Side-chain swaps in a minibinder against a probable Fe(2+)-trafficking protein

The target, a probable Fe(2+)-trafficking protein from Betaproteobacteria: MGKMINCIKLGVESEGLDFPPVPGELGQKILDNVSKEAWQAWLKQQTMIINENRLNLSEEAARKYLRQQMEYYFFAGK

The starting binder, 71 residues long: MSLSDDIDAILQILAQNEYFEDYAEYVESIRRNGASDDDEEILLELLAQLATQSREARELYRRFERRRRRR

The predicted pose of the binder on its target:
Amino acid sequence: MGKMINCIKLGVESEGLDFPPVPGELGQKILDNVSKEAWQAWLKQQTMIINENRLNLSEEAARKYLRQQMEYYFFAGK
Amino acid sequence: MSLSDDIDAILQILAQNEYFEDYAEYVESIRRNGASDDDEEILLELLAQLATQSREARELYRRFERRRRRR
């Protein structure tokens, strides 16, 4: 069960993740600042991005683009 | 467990999670063609995301990471 955190995306205190979804410092930043609810919303958004842009996940460029979109989704203007 | 066994386990976990369906085709391609070092790193990153959804994936992440460190 995740600890309560101030979710940067939702703007309210909410339950966070209990495992970092990305290795390293970015994963810790998400663990500290992104709620479970916001993470689930991102997963849905990620699926839409992949399908709308017909991304091929075997391609490094596609994976890099998704990482950039994730960072923008949670941290743009922050 | 072997890398092949880990890839099969990843595919099983992906089938249980609606948000990761798009990764299944990529992982199946790795199973058919073999995994490069880059593919293994990508699989570890995928496992980290799956570990937010599955205790089974969390255990597999730790086992996969441990194997890579020994190389």

The site spans a target loop from L17 to P23, a helical stretch from W39 to N51, loop residues L57 and S58, and helical R63 and R67. All structures and effects on binding here are computed predictions, not measurements. Each trial alters the working design, the best binder so far.

Q: Binder D22, in helix 2, rests against target I50. What does D22->E do?

A: The ranking holds about level, and D22 stays. Glutamate keeps the contact and adds a hydrogen bond to target N51, so an extra bond need not bring a gain.

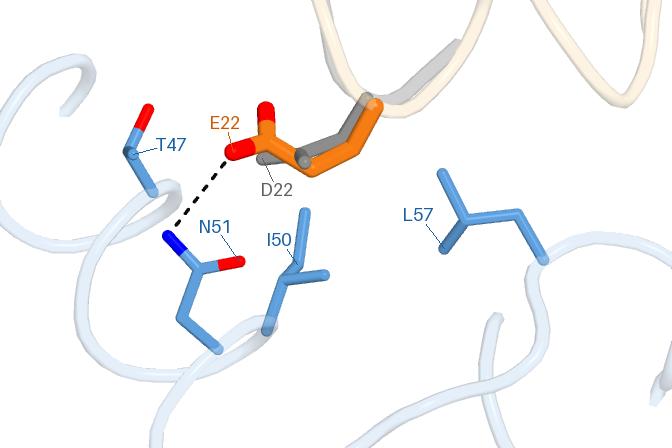
D22->E near target I50 and N51, with the old side chain gray, the new one orange and target residues blue. In every panel, a dashed line is a polar contact in that particular model; the text follows the consensus of the predictions, so the two can differ.

Q: In helix 2, Y23 touches target L57, and Y26 touches target L57 and S58. How do Y23->W and Y26->F fare together?

A: The pair ranks better and is kept. The old contacts persist, W23 also reaches target R63, and binder Q53 meets target L43. The larger ring may cover more surface, but neither swap is tested alone.

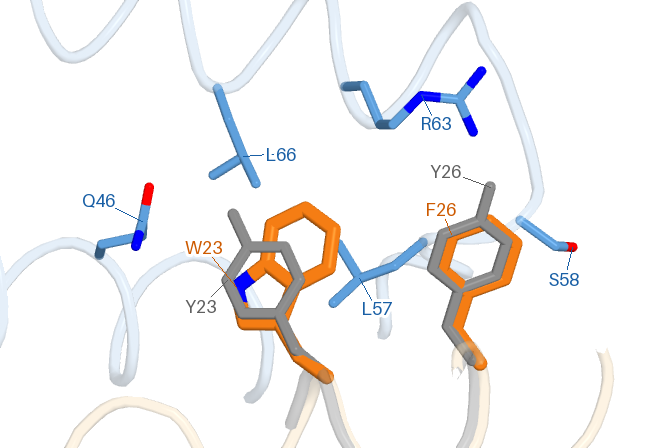
Y23->W and Y26->F beside target L57, S58 and R63.

Q: W23 lies against target L57 and R63, and I42 in helix 3 also meets that arginine. What follows from W23->G with I42->V?

A: Predicted affinity falls sharply, and no reliable bound arrangement emerges. Both swaps remove nonpolar bulk, probably leaving this patch poorly filled.

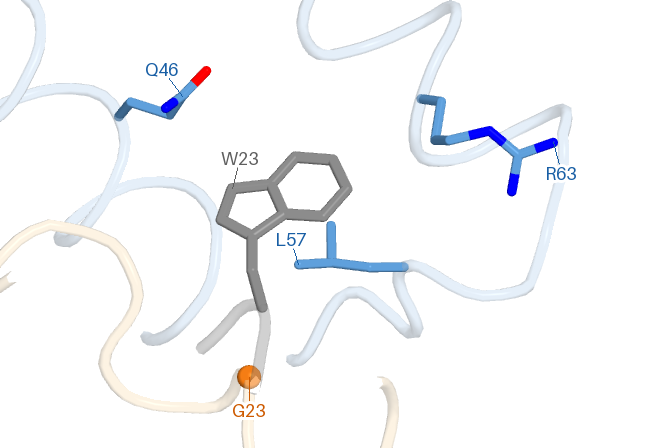
W23->G laid onto the earlier design's pose, near target L57 and R63.

Q: The binder's loop residue F20 sits against target L43. What about F20->L?

A: It ranks worse. Leucine only grazes target L43 and Q46, and binder T52 and Q53 lose their hydrogen bonds to target W39 and Q40. The ring may help seat the neighboring helix.

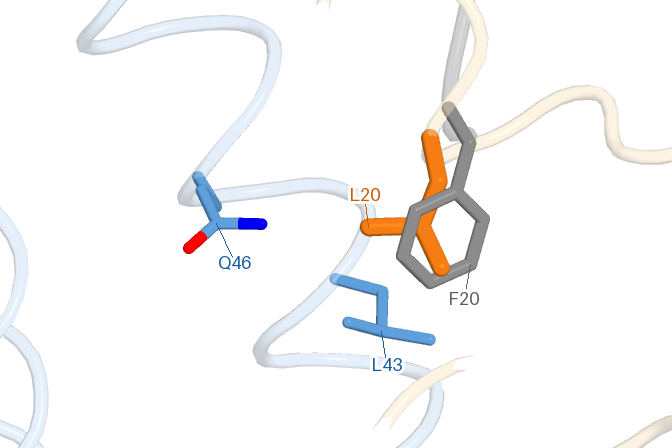
F20->L beside target L43 and Q46.

Q: In helix 3, E45 contacts target P23 and A51 contacts target F19. What happens with E45->H and A51->G?

A: Computed binding goes up greatly, and both join the working design. H45 still meets target P23, while G51 hardly reaches target F19. Binder A48 gains target V22 and P23, and Q49 forms a backbone-to-backbone hydrogen bond with target P21. The helix may settle closer to the loop, through either swap or both.

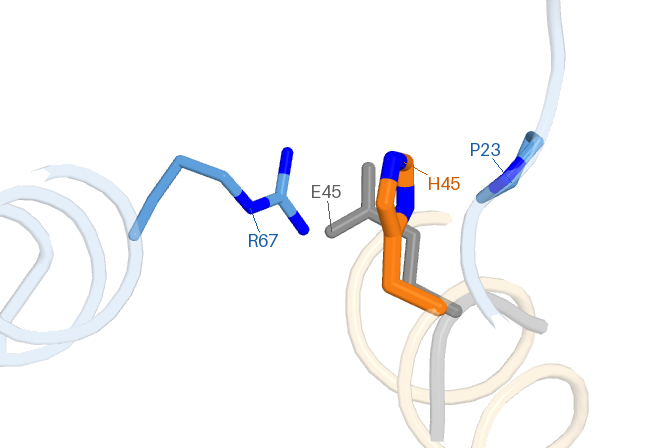
E45->H with target P23 and R67.

Q: T52, in helix 3, nestles among target L17, P21 and W39, hydrogen-bonding to the last. How does T52->K compare?

A: It is far inferior by the score, and the binder cannot be placed with confidence. A long, charged side chain probably cannot fit this largely nonpolar niche.

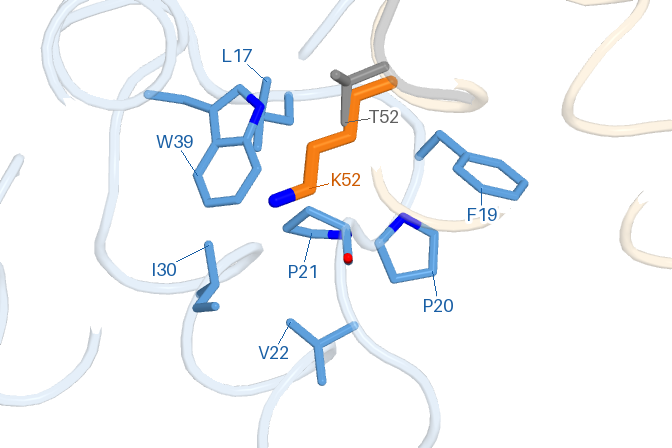
T52->K overlaid on the earlier design's pose, among target L17, P21 and W39.

Q: The binder's loop residue Y19 leans on target L43 and K44, and its backbone hydrogen-bonds to target T47. What does Y19->E change?

A: Predicted affinity is about the same, so Y19 stays. The side-chain contacts vanish but the backbone bond survives, suggesting that the ring is dispensable.

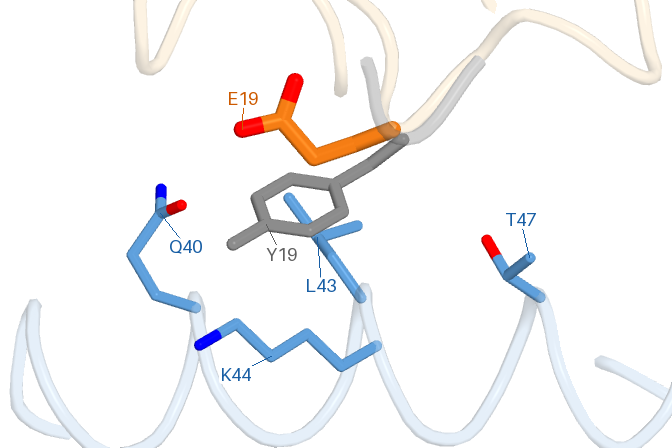
Y19->E near target L43, K44 and T47.

Q: Binder W23 spans target L57 and R63. What is the effect of W23->T?

A: Computed binding drops steeply. Threonine just brushes target L57 and misses R63. This lone swap suggests that the position needs a large side chain to bridge the two.

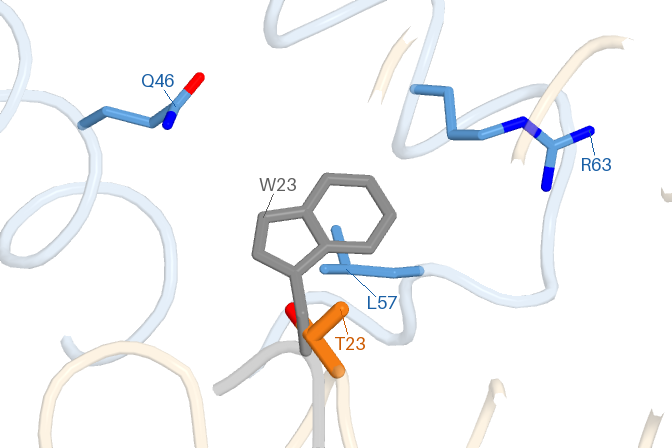
W23->T with target Q46, L57 and R63.

Q: Q53, in helix 3, hydrogen-bonds to target Q40 and touches target L43. R58, in helix 4, forms a salt bridge with target D18 and lies on target F19. How do Q53->L and R58->H do?

A: Together they rank far worse. H58 keeps target F19, but the salt bridge and hydrogen bond disappear, and binder A48 loses target P21 and P23. Losing either polar link could contribute.

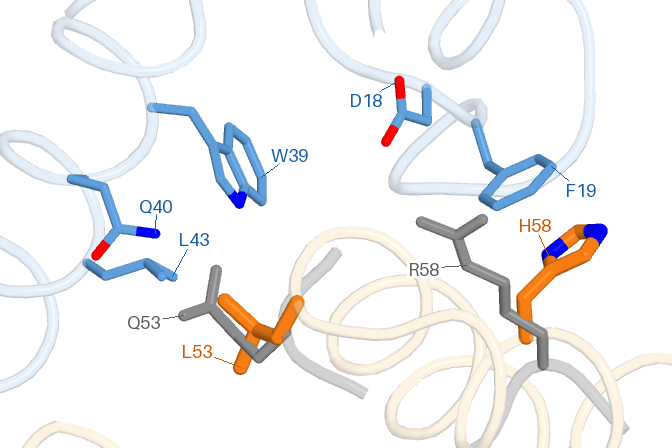
Q53->L and R58->H near target D18, F19, Q40 and L43.

Q: Q49, in helix 3, touches target W39 and hydrogen-bonds to target P21 and Q46. Y61, in helix 4, covers target F19 and P23. What comes of Q49->L with Y61->L?

A: The pair is expected to reduce affinity greatly, and it yields no trustworthy pose. Leucine offers neither glutamine's amide nor tyrosine's broad ring, and either loss might be responsible.

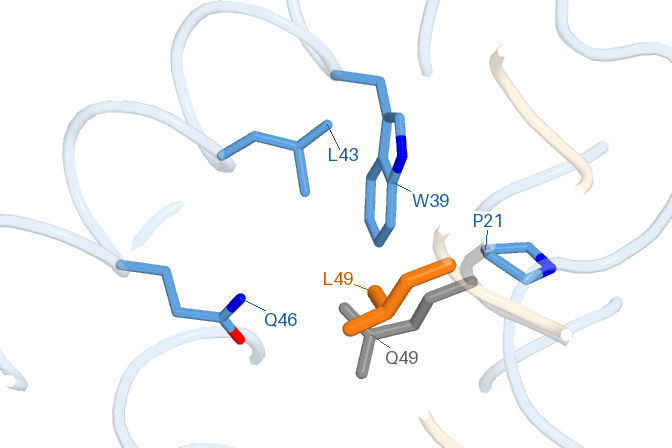
Q49->L set onto the earlier design's pose, near target P21, W39 and Q46.

Q: Binder Q53 engages target Q40 and L43. Where does Q53->H rank?

A: Far worse. Histidine makes no lasting target contact, and binder T52 loses its hydrogen bond to target W39. The rigid ring probably cannot reproduce glutamine's reach.

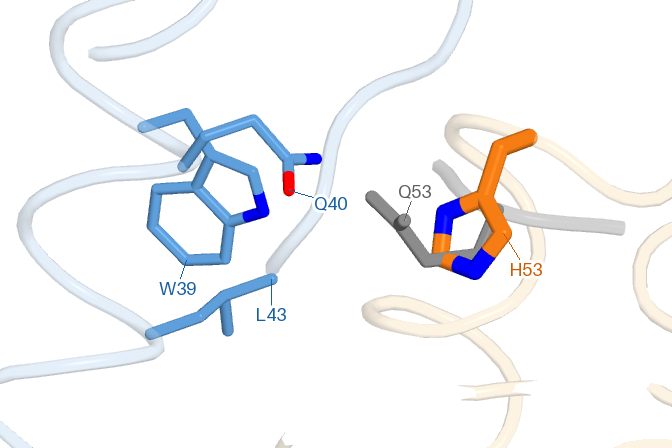
Q53->H beside target W39, Q40 and L43.

Q: Starting from those same contacts, what does Q53->L do alone?

A: Predicted affinity falls. Leucine skims target Q40 and L43 without a hydrogen bond, which likely explains the loss. The steeper fall alongside R58->H suggests that the binder's arginine matters too.

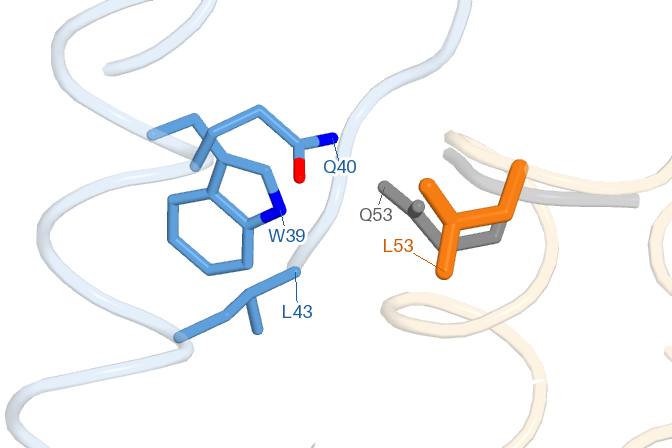
Q53->L beside target W39, Q40 and L43.

Q: Binder Y19 contacts target L43 and K44, with its backbone bonded to target T47. How does Y19->L fare?

A: It is superior by the score and is carried forward. Leucine keeps all these contacts. A compact nonpolar group may fit more comfortably, though the contacts alone do not explain the gain.

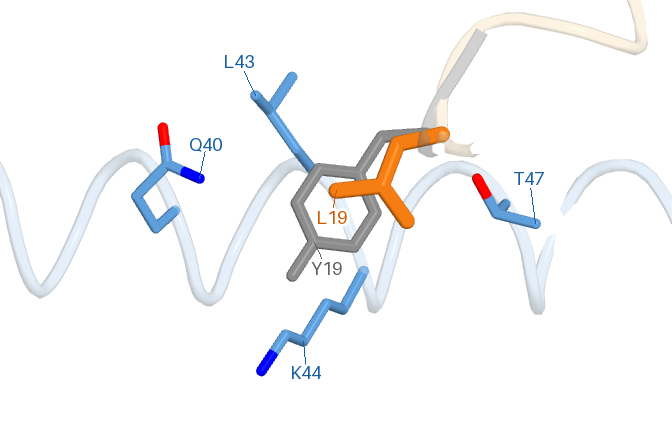
Y19->L near target L43, K44 and T47.

Q: Neither D38 in helix 3 nor E65 in helix 4 consistently touches the target. What do D38->V and E65->Q bring?

A: Computed binding goes down. V38 grazes target R63, and Q65 stays out of contact. Binder W23 loses target R63 and Q49 loses target W39, so the effect may be indirect.

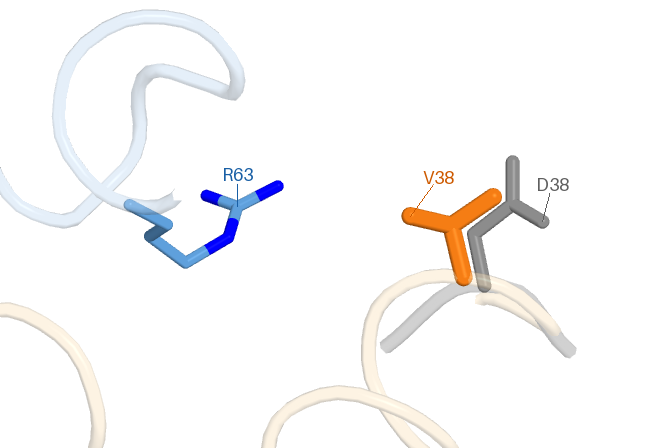
D38->V with target R63.

Q: Binder D38 has no stable target partner. What about D38->V by itself?

A: The ranking is essentially unchanged, and D38 stays. Valine finds no stable partner either. The previous loss therefore seems to involve E65->Q, alone or in combination.

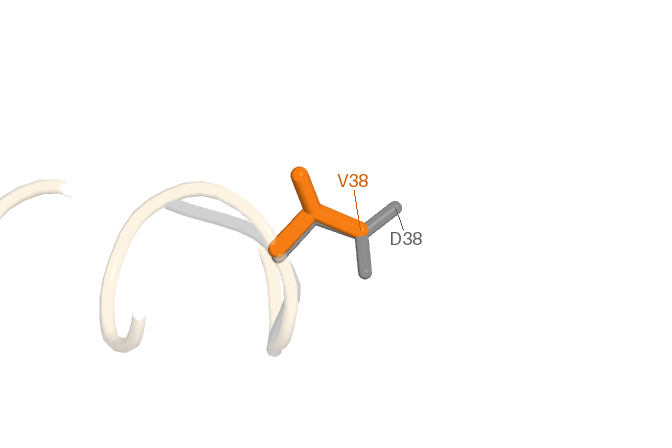
D38->V, with no target residue close enough to draw.

Q: Binder D22 touches target I50, while R70 in helix 4 makes no regular contact. What results from D22->A with R70->A?

A: Predicted affinity stays about level, and neither is kept. Alanine still meets target I50, though binder Q49 loses target W39. Neither original charge appears essential.

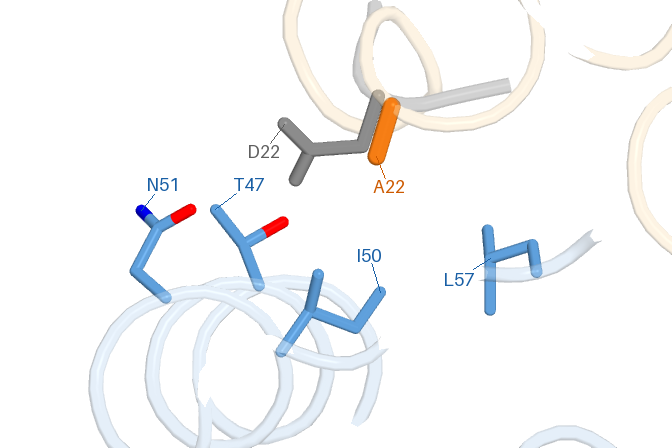
D22->A near target T47, I50, N51 and L57.

The best design carries Y19->L, Y23->W, Y26->F, E45->H and A51->G. It ranks far better than the start and has a confidently predicted interface.

Its sequence: MSLSDDIDAILQILAQNELFEDWAEFVESIRRNGASDDDEEILLHLLAQLGTQSREARELYRRFERRRRRR

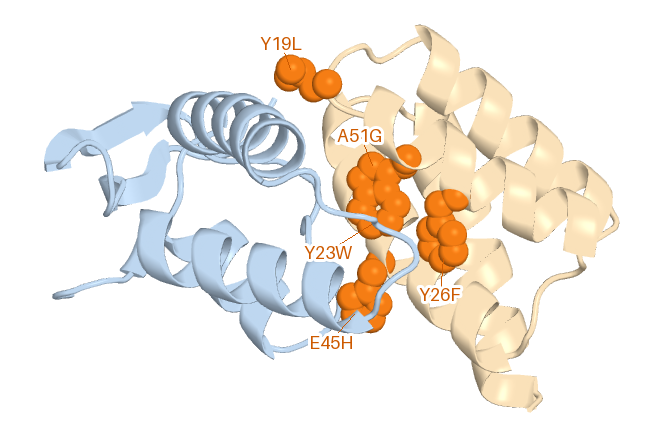
The final complex, with the target pale blue, the binder pale orange and side chains that differ from the start as orange spheres.

The predictions favor a binder with tryptophan at 23 against target L57 and R63, F26 alongside, and L19 and F20 on target L43. Along the target's proline-rich loop, they favor H45 and G51 as a pair, with small A48 close against the loop and compact T52 beside target W39. They also favor Q53 hydrogen-bonding to target Q40 and probably R58 pairing with target D18. Binder Q49 and Y61 look worth keeping, though they are only tested together.

Binder positions 22, 38 and 70 appear tolerant of the swaps tried. The changes to avoid are shrinking the rings at 20 or 23, placing lysine at 52, and trading glutamine at 53 for leucine or histidine.